A glutamine in a loop near the C-terminus of CyaY, a bacterial iron-sulfur cluster assembly protein, sits where all three heavy-chain CDRs of this antibody Fv meet the target. Every structure here is predicted, and every verdict on binding is computed from those models rather than measured.

Target: MDDKEFSALAEAALARIEAALEAAEADIDFELAAGGVLEVEFADGSKIVVNRHGVAREIWVAARSGGFHFRWDGNVWRDTRDNAELMDKLSLLASQQAGAQLILR

Starting Fv: VH: QVQLVQSGAEVKKPGSSVKVSCKASGYTFTNHAISWVRQAPGQGLEYLGIILILLDYANYNEKFKGRVTITADKSTSTAYMELSSLRSEDTAVYYCARDLNNTDDYSYAFDVWGQGTMVTVSS VL: DVVMTQSPLSLPVTLGQPASISCRSSQSLSGRRRRISLYWFQQRPGQSPRRLIYKASNRASGVPDRFSGSGSGTDFTLKISRVEAEDVGVYYCMQLLLFTRTFGQGTKLEIK

Backbone model:
């Protein structure tokens, strides 16, 4: 995967995550900053940060429970440790910090 | 009609475990969390923990962490609470209750309760 | 941890008279982004608890209009405008904060 292809796939993933957060009617704030860093803030002040790592060709997610790395498998973004799909894992991480079911699609 | 129906009364020895079931009907099981609460004889209500059904994610009152396990079976619309290393002070009525829905608007918290399950721990 | 304190713990009331139950939290339930909700439950003798009030002031479906809830911050009140015989039981407040649910000690309402 070259740099241009990775950037396009990662931008699409971040755009999908942002759209899902916008559609969720939860007590959260989020911002997609310059440089493509998505920051989500929860009611208790805790955060989830979604960023791209170009050298690794990965999407990185920092949550209260830890750091998670995702790699494109040709179809979806998969957690490099347990193979979970990005939107499914992000839904779980966000729900843990929201104290409620927050499903990102 | 939304209902939560719990398993029957149990008598247990100290050091053993108990698993109480809570079968939901009348709504989409994965659209709500289920919480567990207990009440010792003559005492108040004490929260044990919650399960987010769709995500299969449980969170526990710190007092019971390590002894309580909350699970769900989506295929049978049934939640379970298991309490291990039982002591005489665990003698109580155990309730399940329907909790928050997926909209996070807090209107549904504890809106429906099960009938309760008496658990007696004696030697 | 949040502590919920009810007052009084025992409340003898004459039929047809008003009753008032106070609930105080050890921390403000008001937050900028947090949805902190306060709930009231009734437990009649030998029965499961039943929800009366959600989000401090909203009456649950099927609850008579003689029940009302009010308050904000740390101080909340449940009022019964005219106590009836079926109102005998124990009343609990509860706070909800993220994954935490904390009940008050209970107020036993009796007809004297």
């Amino acid at each position: 995967m070259d740099d241009k292809e990775f950037s396009a796939l990662a931008e699409a993933a971040l755009a999908r995550i942002e759209a899902a957060l916008e559609a969720a009617e939860a007590d959260i704030d989020f911002e997609l900053a310059a440089g493509g860093v998505l920051e989500v803030e929860f009611a208790d002040g805790s955060k989830i940060v979604v960023n791209r790592h170009g050298v690794a060709r990965e999407i990185w997610v920092a949550a209260r429970s830890g750091g998670f790395h995702f790699r494109w498998d040709g179809n979806v973004w998969r957690d490099t440790r347990d193979n979970a799909e990005l939107m499914d894992k992000l839904s779980l991480l966000a729900s843990q910090q929201a104290g409620a079911q927050l499903i990102l699609r | 009609q939304v209902q939560l129906v719990q398993s029957g009364a149990e008598v247990k020895k100290p050091g053993s475990s108990v698993k109480v079931s809570c079968k939901a009907s009348g709504y989409t099981f994965t659209n709500h969390a289920i919480s567990w609460v207990r009440q010792a004889p003559g005492q108040g209500l004490e929260y044990l923990g919650i399960i987010l059904i769709l995500l299969d994610y449980a969170n526990y009152n710190e007092k019971f962490k390590g002894r309580v396990t909350i699970t769900a079976d989506k295929s049978t619309s049934t939640a379970y609470m298991e309490l291990s290393s039982l002591r005489s002070e665990d003698t109580a009525v155990y309730y399940c209750a329907r909790d928050l829905n997926n909209t996070d608007d807090y209107s549904y918290a504890f809106d429906v309760w099960g009938q309760g399950t008496m658990v007696t721990v004696s030697s | 941890d949040v502590v919920m304190t009810q007052s009084p713990l025992s409340l003898p009331v004459t039929l047809g008279q008003p009753a008032s139950i106070s609930c105080r939290s050890s921390q403000s339930l008001s937050g900028r982004r947090r949805r902190i909700s306060l709930y009231w439950f009734q437990q009649r003798p030998g029965q499961s608890p039943r929800r009366l009030i959600y989000k401090a002031s909203n009456r649950a479906s099927g609850v008579p209009d003689r029940f009302s809830g009010s308050g904000s911050g740390t101080d909340f009140t449940l009022k019964i405008s005219r106590v009836e015989a079926e109102d005998v039981g124990v009343y609990y407040c509860m706070q909800l904060l993220l994954f935490t649910r904390t009940f008050g000690q209970g107020t036993k309402l009796e007809i004297k």

Binder residues carry H: or L: and are numbered sequentially along each chain; unprefixed residues belong to CyaY. That glutamine, Q101, hydrogen-bonds with H:T30, H:L54 and H:N102. Nearby, H:Y57 and L:F99 lie against the helix bearing Q96, while CDR-L1 arginines face the acidic D27, D29 and E41. Each mutant is compared with its parent, the best design so far.

## Mutant 1: L:F99G

L:F99G is expected to be a much weaker binder. In the parent, this CDR-L3 phenylalanine rests against Q96 and G99, where the helix gives way to a loop. Glycine leaves no side chain to cover that surface, which probably explains why the mutant cannot be placed reliably on the target.

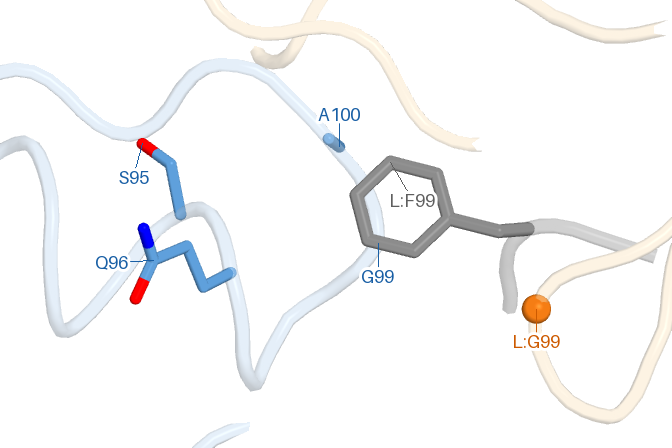
L:F99G overlaid on the parent's pose, with the old side chain gray, the new residue orange, and target residues S95, Q96, G99 and A100 blue. Each close-up shows one of several predicted models, with close polar atoms joined by dashes; the text counts only contacts that most of the models share.

## Mutant 2: L:F99Y

L:F99Y is expected to hurt. Tyrosine retains the ring that meets Q96 and G99, yet the model settles on no dependable binding mode. The added hydroxyl may be awkward to accommodate or costly to strip of water.

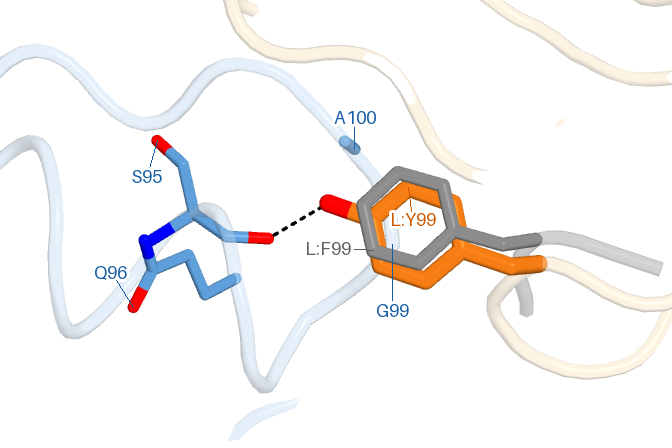
L:F99Y with target residues S95, Q96, G99 and A100.

## Mutant 3: L:L98R

With L:L98R, the Fv is expected to be a weaker binder. This CDR-L3 leucine lies against D44, so arginine could in principle form a salt bridge, but no trustworthy pose emerges to support one. A compact nonpolar side chain may simply fit better.

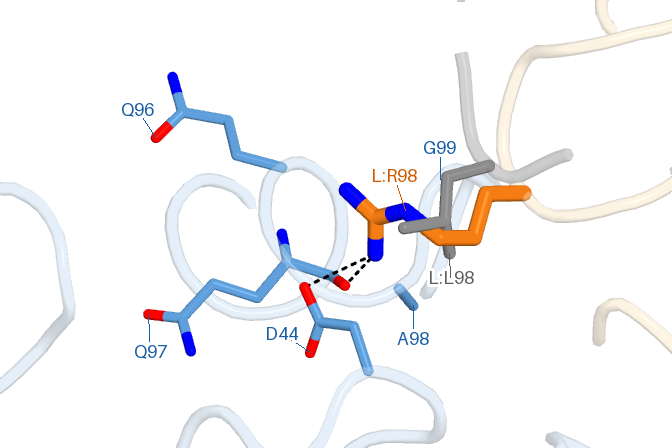
L:L98R with target residues D44 and Q96 through G99.

## Mutant 4: L:F99T

L:F99T is expected to hurt badly. The ring over Q96 and G99 becomes a short, branched, polar side chain, and the docking becomes uncertain. Since tyrosine costs less than threonine or glycine, a broad aromatic face seems to matter.

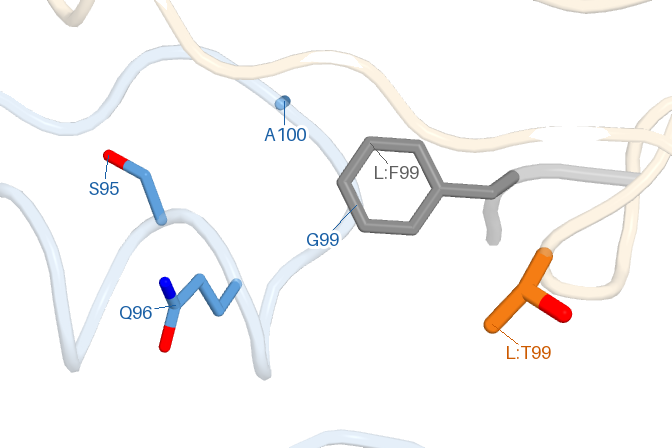
L:F99T superimposed on the parent's pose, beside S95, Q96, G99 and A100.

## Mutant 5: H:L55K

H:L55K is expected to give a far weaker binder. The CDR-H2 leucine nestles against L92, Q101 and I103, a largely hydrophobic patch. The lysine mutant has no convincing pose, plausibly because it would have to bury a charge there.

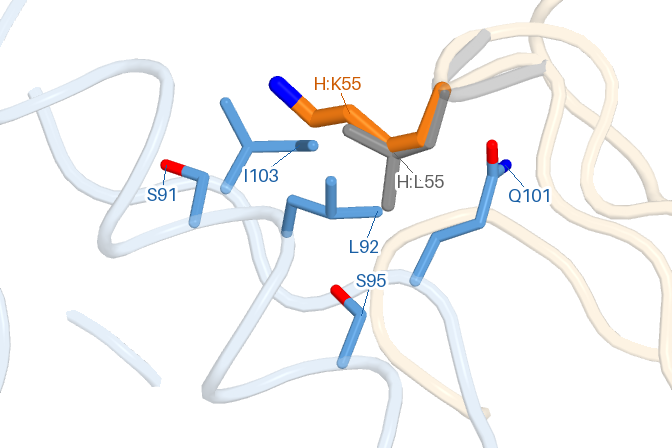
H:L55K on the parent's pose, with S91, L92, S95, Q101 and I103.

## Mutant 6: H:Y57Q

H:Y57Q is expected to hurt severely. This CDR-H2 tyrosine spans L92 and Q96, one helical turn apart. Flexible, polar glutamine probably cannot replace that flat packing surface, and the complex is too uncertain to show what it does instead.

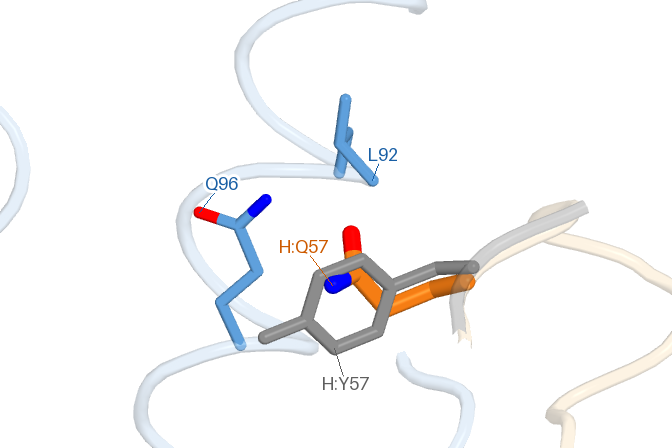
H:Y57Q laid onto the parent's pose, next to L92 and Q96.

## Mutant 7: H:Y57L

A weaker binder is expected from H:Y57L. Again no reliable pose shows what replaces the packing against L92 and Q96. The penalty is smaller than with glutamine, suggesting that nonpolar bulk does part of the ring's job. The starting design remains the parent.

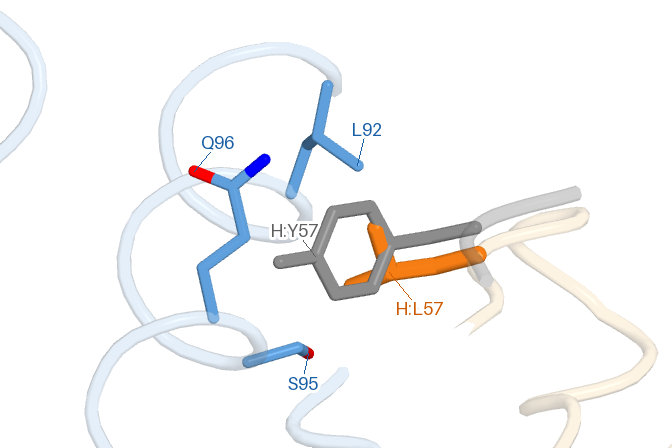
H:Y57L with target residues L92, S95 and Q96.

## Mutant 8: H:D104G

H:D104G is expected to be a much stronger binder, and becomes the parent. The CDR-H3 aspartate has no consistent target contact, whereas glycine brushes E25, A26, A100, Q101 and L102. Its neighbours gain more: H:N102 and H:T103 form main-chain hydrogen bonds with the backbones of I103 and E25, respectively, and the H:L55 backbone bonds to Q101.

Removing a carboxylate near an acidic loop may relieve repulsion, while glycine's small size and flexibility may let CDR-H3 settle closer. This mutation alone cannot separate those effects.

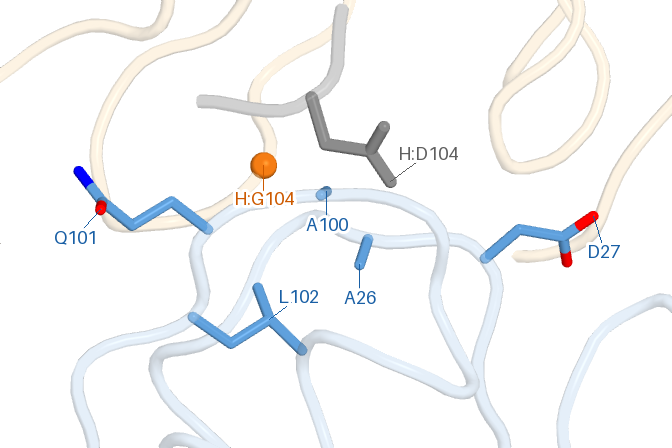
H:D104G with target residues A26, D27, A100, Q101 and L102.

## Mutant 9: H:L52R

H:L52R is expected to hurt greatly. In the parent, this CDR-H2 leucine sits against A100 and Q101, at the heart of the site. Arginine leaves the binding mode unresolved; its length and charge probably disturb the hydrogen bonding around Q101.

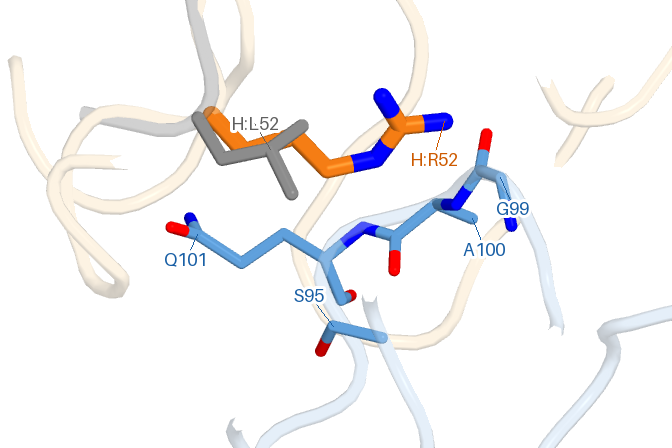
H:L52R overlaid on the parent's pose, with S95, G99, A100 and Q101.

## Mutant 10: L:R33E

L:R33E is expected to leave binding about the same, and is not kept. Although this CDR-L1 arginine forms salt bridges with D29 and E41 in the starting design, in the current parent it only grazes L21, E22, A24, I28 and F30. Glutamate finds no persistent partner, while H:Y106 gains a hydrogen bond to the D27 backbone. Such loose contact may explain why charge reversal is tolerated.

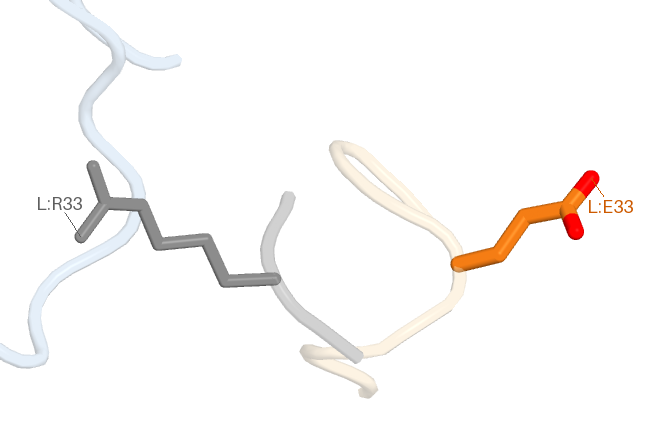
L:R33E with the parent laid onto the mutant's pose, and no target residue near enough to draw.

## Mutant 11: L:F99G

On the H:D104G background, L:F99G is expected to be a far weaker binder. The ring that covers Q96 and G99 is gone, and with it any dependable pose. The added CDR-H3 hydrogen bonds apparently cannot compensate.

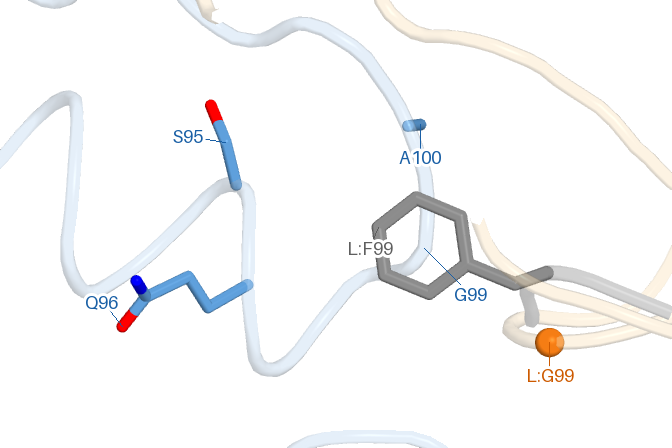
L:F99G beside target residues S95, Q96, G99 and A100.

## Mutant 12: H:H32L

H:H32L is expected to hurt. At this CDR-H1 position, histidine and leucine both make only glancing contact with Q101, so the contacts do not explain the loss. Histidine might help support the surrounding loops.

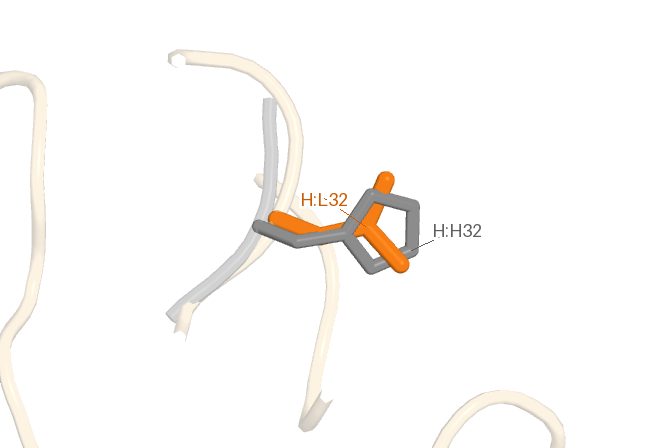
H:H32L, with no target residue close enough to be shown.

## Mutant 13: L:R35N

L:R35N is expected to help, and is carried forward. The parent's CDR-L1 arginine leans on A26, whereas asparagine hydrogen-bonds to the E25 backbone. Nearby, L:R33 gains hydrogen bonds to the backbones of A24 and I28. The shorter amide seems to let CDR-L1 engage the main chain of this target loop more closely.

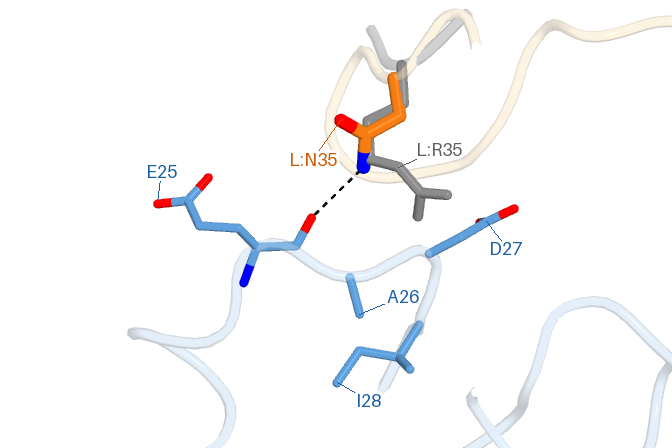
L:R35N with target residues E25, A26, D27 and I28.

## Mutant 14: H:I53T

H:I53T is expected to give a stronger binder, and joins H:D104G and L:R35N in the parent. Both residues bond to Q101 through their backbone, so the contacts leave the gain unexplained. Threonine keeps the beta branch but is smaller and more polar, which might suit this part of CDR-H2.

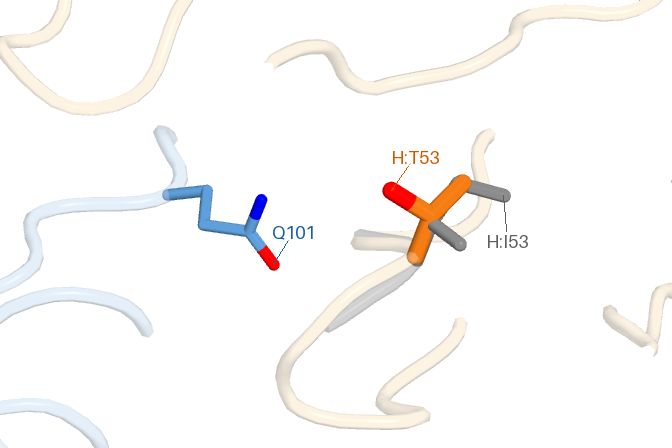
H:I53T beside target residue Q101.

## Mutant 15: L:F99G

Added to those three mutations, L:F99G is expected to hurt heavily. This time the pose is interpretable: where phenylalanine presses against Q96 and G99, glycine merely skims A98 and G99. L:L98 also loses its packing against A98, suggesting that the ring helps seat its neighbour too.

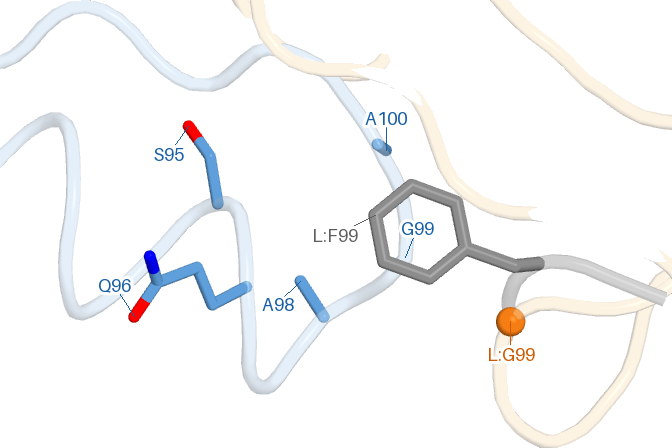
L:F99G with target residues S95, Q96, A98, G99 and A100.

## Mutant 16: H:L52R

In the same parent, H:L52R is expected to be a much weaker binder. Leucine still lies against A100 and Q101, and the arginine mutant again cannot be positioned with confidence. The changes elsewhere seem to make this spot no more hospitable to a long, charged side chain.

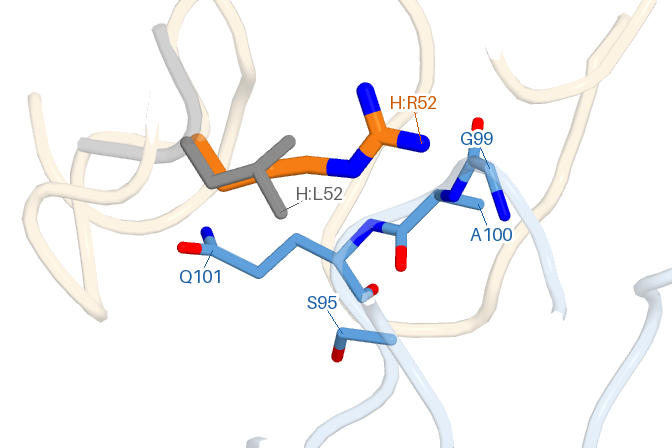
H:L52R superimposed on the parent's pose, near S95, G99, A100 and Q101.

## What the predictions favor

The highest-ranked design is mutant 14, H:I53T/H:D104G/L:R35N. It is expected to be a much stronger binder than the starting Fv, and its interface is confidently modelled.

Final Fv: VH: QVQLVQSGAEVKKPGSSVKVSCKASGYTFTNHAISWVRQAPGQGLEYLGIILTLLDYANYNEKFKGRVTITADKSTSTAYMELSSLRSEDTAVYYCARDLNNTGDYSYAFDVWGQGTMVTVSS VL: DVVMTQSPLSLPVTLGQPASISCRSSQSLSGRRRNISLYWFQQRPGQSPRRLIYKASNRASGVPDRFSGSGSGTDFTLKISRVEAEDVGVYYCMQLLLFTRTFGQGTKLEIK

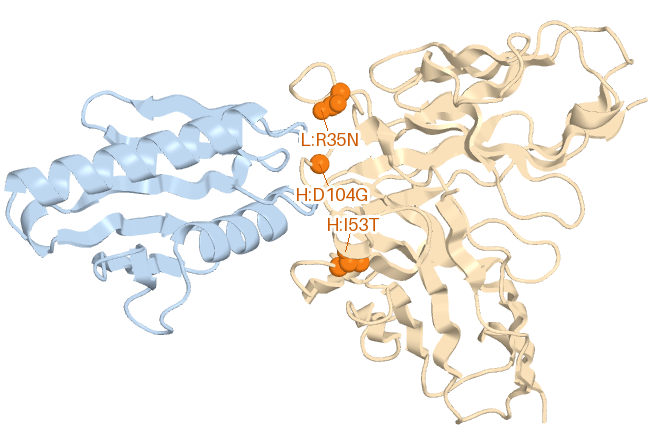
The final complex, with CyaY pale blue, the Fv pale orange and the side chains that differ from the start as orange spheres.

The predictions favor a binder that surrounds Q101 with hydrogen bonds, here from the backbones of H:T30, H:T53, H:L54 and H:L55 and from H:N102. Around these they favor nonpolar packing: leucine at H:52 against A100 and Q101, at H:55 against Q101 and I103, and at L:98 against A43, D44 and A98. Aromatic rings do best along the helix and its end, with tyrosine at H:57 over L92 and Q96, and phenylalanine at L:99 over Q96 and G99.

At the acidic loop around E25, the models favor main-chain recognition, with glycine at H:104 and a short amide at L:35. L:R32 supplies salt bridges to D27, D29 and E41 in the final model, though no mutant tests it. L:R33 bonds to the target backbone there, but tolerates glutamate in an earlier parent. Threonine at H:53 and histidine at H:32 are preferred for reasons the contacts do not reveal.

The predictions argue against long, charged side chains at H:52, H:55 or L:98, an aspartate at H:104, a hydroxyl on the L:99 ring, and the loss of either aromatic ring.